Interviewer: The target is a bacterial clan AA aspartic protease: MSLKPAPKKVYRKHQTGVNKMGLVYAEIDLISIDDIVLSRRGFLDKDKIKQVTINALVDSGAYMLTINENVRAQLDLPFIEKQFGRLADETLLELDVVGPVEVRFENRRTTVDAIVLPGNTEVLLGSIPMEDMDILVDPKQQKLVVNPAHPYVATKHLK

The starting design is a 65-residue minibinder: SNEELKIEYIKELNEAIAEGMNEEVVKKIYDIVQKYSAKLGLSGREYAEELGEALDKWIEAYKNR

The two are predicted to dock like this:
Amino acid sequence: MSLKPAPKKVYRKHQTGVNKMGLVYAEIDLISIDDIVLSRRGFLDKDKIKQVTINALVDSGAYMLTINENVRAQLDLPFIEKQFGRLADETLLELDVVGPVEVRFENRRTTVDAIVLPGNTEVLLGSIPMEDMDILVDPKQQKLVVNPAHPYVATKHLK
Amino acid sequence: SNEELKIEYIKELNEAIAEGMNEEVVKKIYDIVQKYSAKLGLSGREYAEELGEALDKWIEAYKNR
């Protein structure tokens, strides 16, 4: 019997079963910027804008938003450039950078590019989108929050 | 050179705009902007700004009729 396969969301929810051994997950929306641009100009209905809601691992050690091939395909994100990643076994892997993608968390949003990892790996929310959105991990709650010092808008020179 | 690429981009974009106002031209404009944004090394944000500007230029070419 193959009765107990992990649910489709196993890799993200099985991590929550470890009771926050330093891992913080956050629900974020990822939206195709190309579709937003087209929709604003009447070339695509709003209900056709490609987007996904996912539970991302908050990883301030990663710089960029990191997605998998499934998310890339769902959003149909165009290629931007190649970058190289070095795996733990010293293998050099060429990785696509794709985008742009809009990242939303609560009342904040930003536009970033993303690195695509092969396979069906976890989405990582890196420091670049976190800083752009002025969001951070609250050490008491162990969760991602909008910076409480700036509750209405991110405090960057862009606003 | 980036100047030569930008000239090629403008030429291709203008030719696509001249074809008319329809869904096939939308795809052409999208493909042209993506192609030249990649060749010019634009970030995703810069590409998105250029896509919007190209579509606005196209819309403007036909709105005053």

Where do they meet?

Designer: Binder helices 2 and 3 lie against a target helix carrying Asp34, Val37 and Arg41, with Phe43 on the loop beyond it. The site extends across target Pro78 and Pro100 to the stretch from Thr110 to Asp113, and to Asp132. All structures and binding changes here are computed, not measured. Each mutant is compared with the running best, and its mutation stays only if it outperforms that design in silico.

Interviewer: What does alanine do in place of binder Gly44, whose backbone hydrogen-bonds to target Asp113?

Designer: Predicted affinity increases, and this becomes the running best. Ala44, on helix 3, rests against target Thr111 and Val112. The Asp113 bond goes, as do binder Arg45's contacts with target Thr110 and Thr111, so the methyl group's packing seems to outweigh those losses.

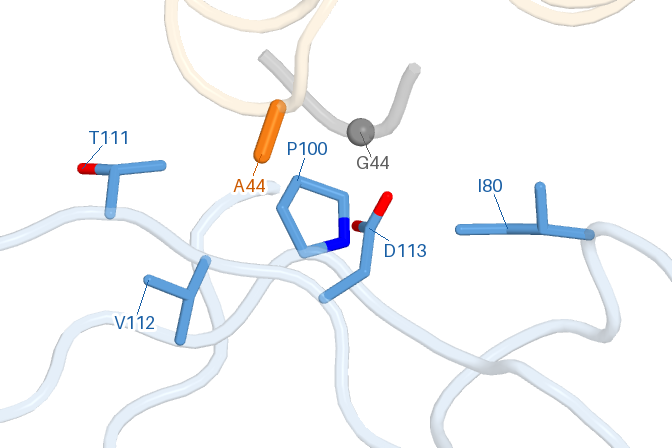
Alanine (orange) in place of binder Gly44 (gray), with target residues in blue, including Thr111, Val112 and Asp113. Throughout, dashed lines are the polar contacts of just the one model drawn; the text goes by what most predictions agree on, which may be fewer bonds.

Interviewer: Further along helix 3, Asp56 forms a salt bridge with target Arg41. What about leucine in its place?

Designer: Predicted affinity decreases sharply, and no reliable binding pose emerges. Leucine cannot pair with a positive charge, which suggests the bridge helps anchor the binder.

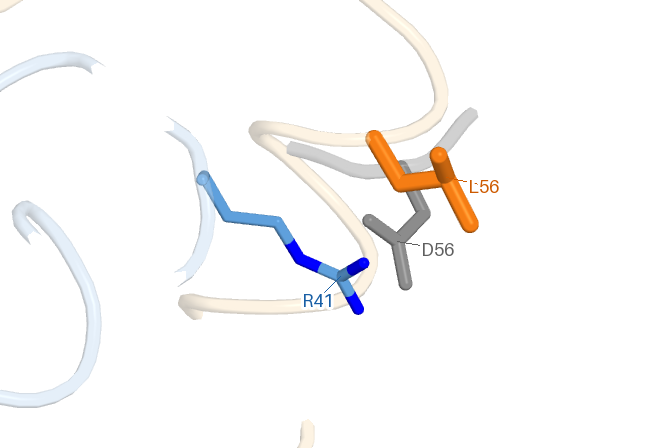
Leucine in place of binder Asp56, with target Arg41.

Interviewer: And tryptophan in place of Glu53, on the same helix, which only grazes target Arg41?

Designer: That mutant underperforms badly in silico. The binder shifts, and the tryptophan finds no consistent partner. Glu53's slight contact doesn't explain so large a loss.

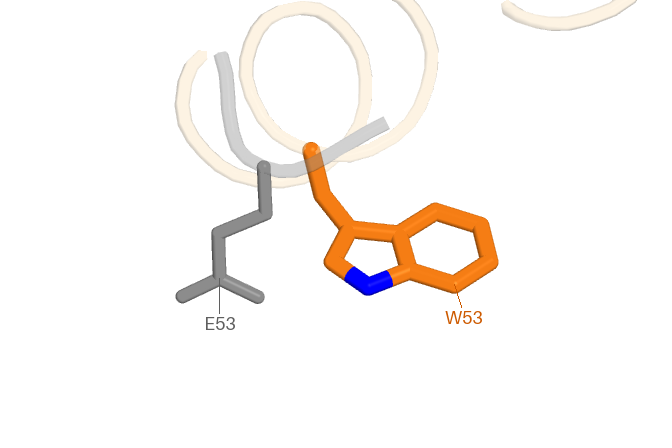
Tryptophan in place of binder Glu53, with no target residue near enough to show.

Interviewer: Binder Tyr47 hydrogen-bonds to target Asp34 and leans on both it and Pro100. How does histidine fare in its place?

Designer: It underperforms in silico. Histidine keeps the hydrogen bond and the proline contact, but stops packing against target Asp34, which binder Leu51 now touches. The smaller ring probably fills this space less well.

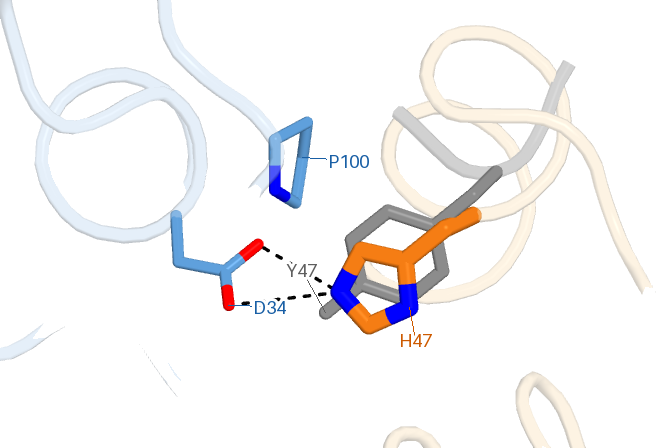
Histidine in place of binder Tyr47, with target Asp34 and Pro100.

Interviewer: What about isoleucine in place of binder Leu51, which sits against target Val37?

Designer: Predicted affinity decreases. That contact survives, but binder Val26 leaves target Phe43, and binder Tyr30's hydrogen bond moves from the side chain of target Asp34 to its backbone. Branching nearer the backbone of helix 3 may nudge helix 2.

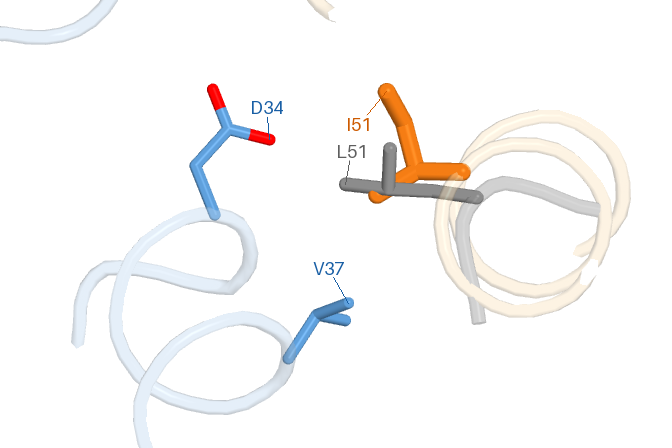
Isoleucine in place of binder Leu51, with target Asp34 and Val37.

Interviewer: Binder Leu55 nestles against target Arg41 and Phe43. What happens with glutamate in its place?

Designer: There is a large decrease in predicted affinity, with no dependable pose. Although the arginine is positive, this spot probably needs a nonpolar group against its hydrocarbon stem and the phenylalanine ring, where burying a charge would be costly.

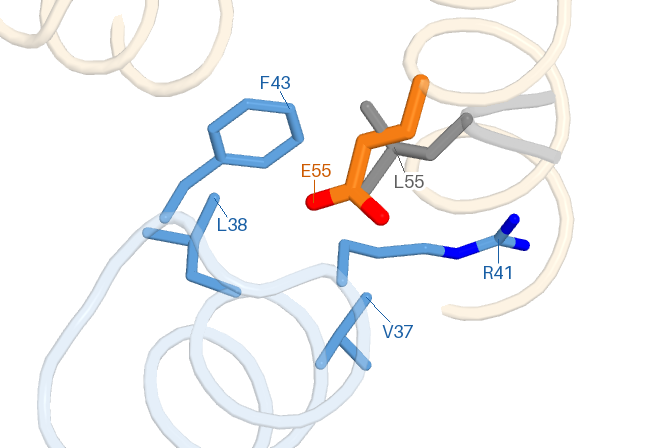
Glutamate in place of binder Leu55, with target Val37, Leu38, Arg41 and Phe43.

Interviewer: On binder helix 2, Val26 also touches target Phe43. What does isoleucine do in its place?

Designer: The mutant underperforms in silico. Isoleucine touches the same ring, so the contacts offer no explanation, though the extra carbon may fit awkwardly.

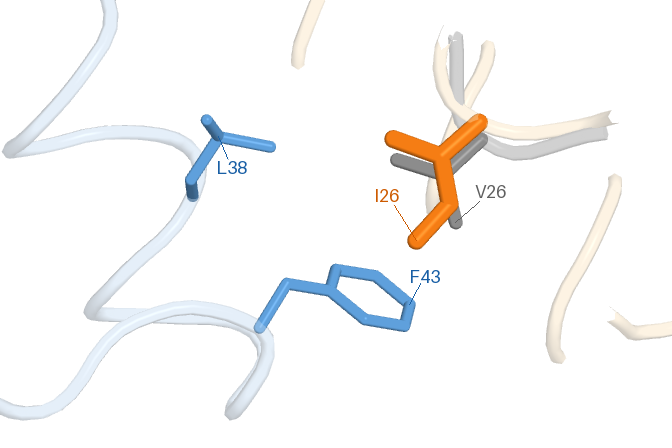
Isoleucine in place of binder Val26, with target Leu38 and Phe43.

Interviewer: And arginine in place of binder Gly52, whose backbone hydrogen-bonds to target Arg41?

Designer: Predicted affinity decreases steeply, and the binder can't be placed with confidence. Glycine likely lets the target's arginine approach helix 3, whereas a long, positive side chain would crowd and repel it.

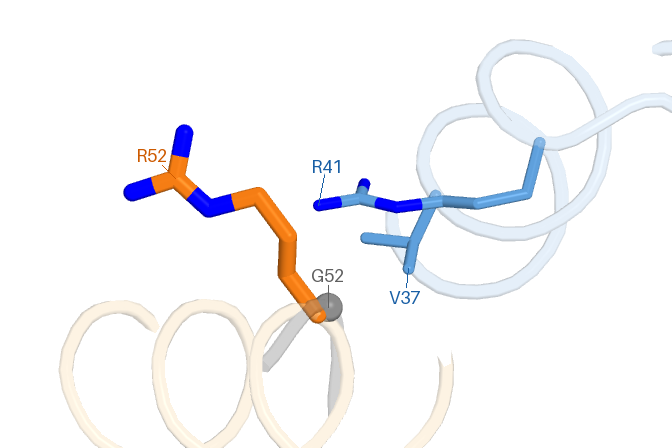
Arginine in place of binder Gly52, overlaid on the earlier design's pose, with target Val37 and Arg41.

Interviewer: In the running best, Gln34 on helix 2 just brushes target Pro78 and Phe79. What about arginine in its place?

Designer: It outperforms the running best by a wide margin in silico and is carried forward with Ala44. Binder Arg34 forms a salt bridge with target Asp34, lies against Pro78, and hydrogen-bonds to the target backbone at Pro78 and Gly99. Its long reach and broad, charged tip seem to let it engage the acid and the loops together.

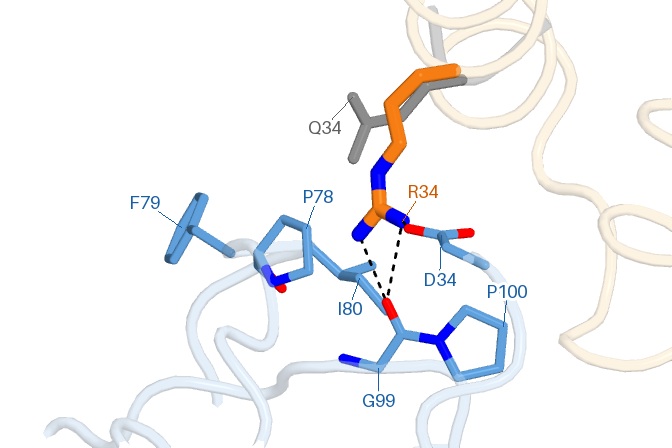
Arginine in place of binder Gln34, with target residues including Asp34, Pro78 and Gly99.

Interviewer: How does methionine do in place of binder Leu55, against target Arg41 and Phe43?

Designer: It underperforms heavily in silico. Methionine keeps both contacts and reaches target Leu38, but binder Arg34 loses its hydrogen bond to target Pro78, and binder Arg45 its salt bridge with target Asp132. The longer side chain may change how the whole binder sits.

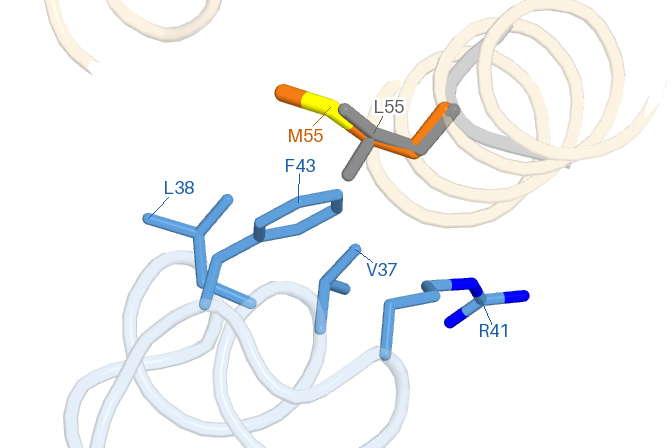
Methionine in place of binder Leu55, with target Val37, Leu38, Arg41 and Phe43.

Interviewer: Trp58, on binder helix 3, presses against target Phe43. What follows from leucine in its place?

Designer: Predicted affinity increases, so Leu58 joins Arg34 and Ala44 in the running best. Leucine hardly reaches the ring, but binder Met21, on a loop, now settles against it. Removing the bulky tryptophan may let the surrounding side chains fit better.

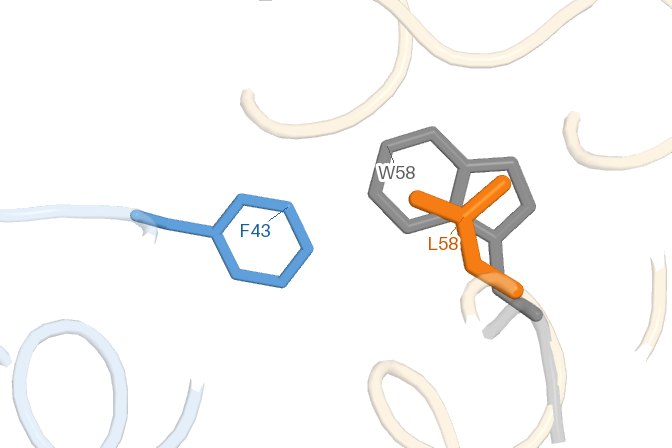
Leucine in place of binder Trp58, with target Phe43.

Interviewer: Binder Ala44 now touches target Pro100, Thr111 and Val112. What about leucine in its place?

Designer: Predicted affinity decreases greatly. Leucine trades target Thr111 for Asp113, and although binder Leu58 gains contact with target Phe43, binder Arg34 loses its bond to target Gly99. There seems to be room for a methyl group but little more.

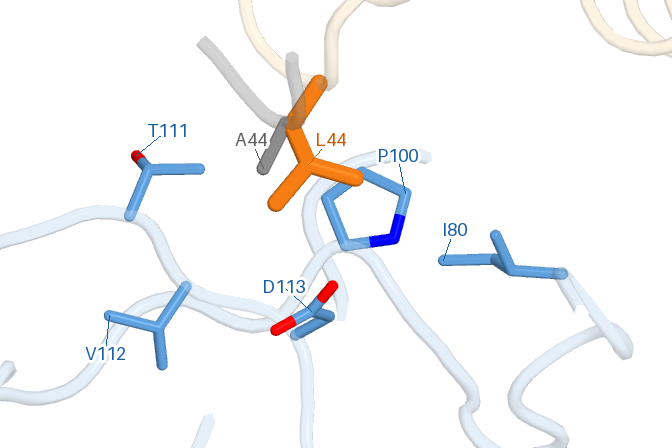
Leucine in place of binder Ala44, with target residues including Pro100, Thr111, Val112 and Asp113.

Interviewer: And glutamate in place of binder Arg34, which engages target Asp34, Pro78 and Gly99?

Designer: In silico, it underperforms severely. Glutamate only skims target Pro78 and Phe79, without the salt bridge or backbone bond. The target's aspartate probably repels it.

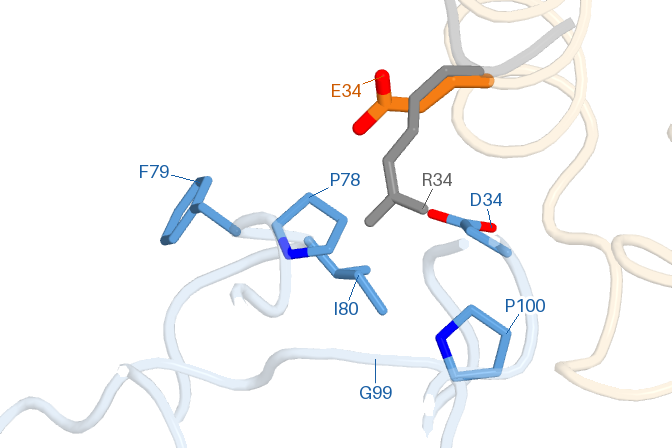
Glutamate in place of binder Arg34, with target residues including Asp34, Pro78 and Phe79.

Interviewer: What does glycine do in place of binder Ala44, beside target Pro100, Thr111 and Val112?

Designer: Predicted affinity decreases. The backbone bond to target Asp113 returns, as does binder Arg45's bond to the backbone of target Thr111, but alanine's packing is gone. That again suggests the methyl is worth more than those bonds, perhaps also because alanine steadies a helix.

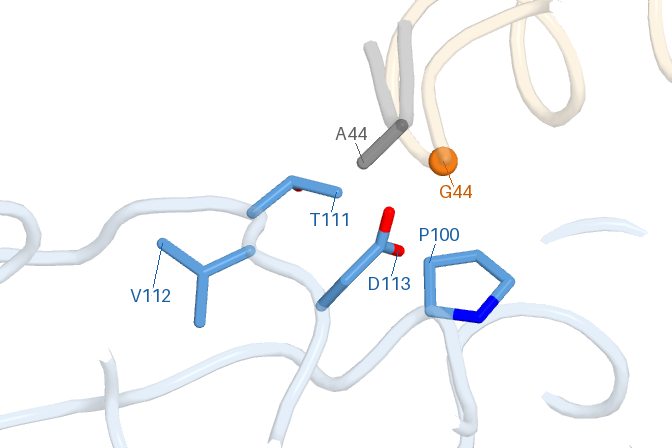
Glycine in place of binder Ala44, with target Pro100, Thr111, Val112 and Asp113.

Interviewer: How about lysine in place of binder Arg34, the partner of target Asp34, Pro78 and Gly99?

Designer: That mutant underperforms by a long way in silico. Lysine retains only the proline contact. Positive charge alone is apparently insufficient without arginine's reach and spread of hydrogen-bond donors.

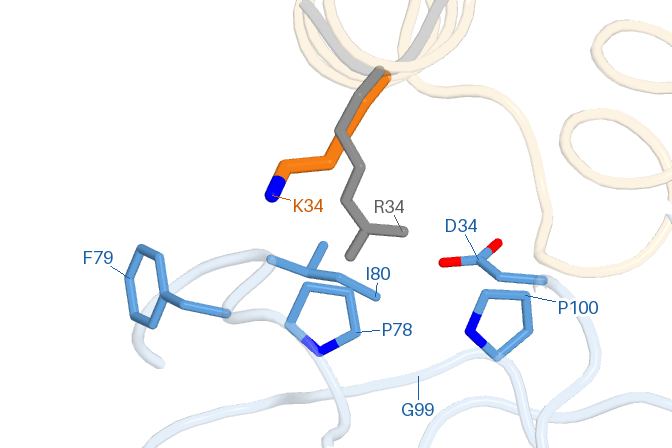
Lysine in place of binder Arg34, with target residues including Asp34, Pro78 and Gly99.

Interviewer: And valine in place of binder Leu55, where it meets target Arg41 and Phe43?

Designer: Predicted affinity decreases sharply. Valine touches both residues, and binder Leu51 gains contact with target Asp34, so the contacts alone don't explain it. A shorter side chain, less suited to helices, may fit more loosely.

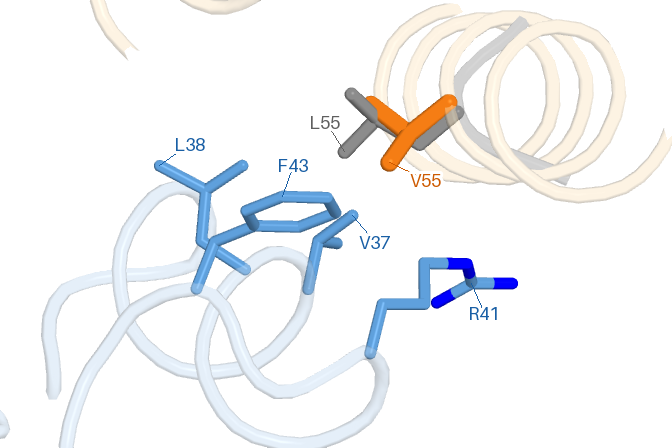
Valine in place of binder Leu55, with target Val37, Leu38, Arg41 and Phe43.

Interviewer: Which design is best overall?

Designer: The one with arginine in place of Gln34, alanine in place of Gly44 and leucine in place of Trp58. It far outperforms the start in silico, and its interface is predicted with confidence.

Its sequence is: SNEELKIEYIKELNEAIAEGMNEEVVKKIYDIVRKYSAKLGLSAREYAEELGEALDKLIEAYKNR

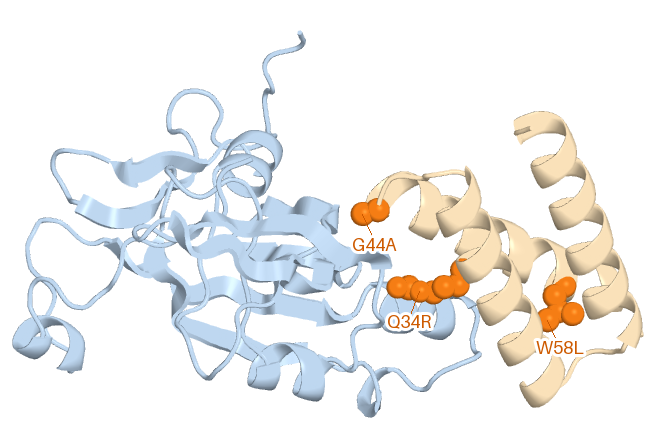
The whole final complex, with the target pale blue, the binder pale orange and the side chains that differ from the start as orange spheres.

Interviewer: So what does this target want from a binder?

Designer: The predictions favor surrounding target Asp34 with hydrogen-bond donors: binder Tyr30, Tyr47 and an arginine at position 34 that also reaches the target's loop backbone. They favor alanine at binder position 44, where glycine seems too small and leucine too large. Next to it, binder Arg45 pairs with target Asp132, though it also lies near the like charge of target Lys156.

Around target Arg41, they favor glycine at binder position 52, aspartate at 56 and leucine at 55, where even other nonpolar side chains fare much worse. Target Phe43 gets a nonpolar rim from binder Met21, Val26, Leu55 and Ile59, with leucine preferred to tryptophan at 58, while binder Leu51 covers target Val37.

On the binder, the predictions argue against glutamate at 34 or 55, lysine as a stand-in for Arg34, histidine at 47, isoleucine at 26 or 51, and added bulk at 44, 52 or 53.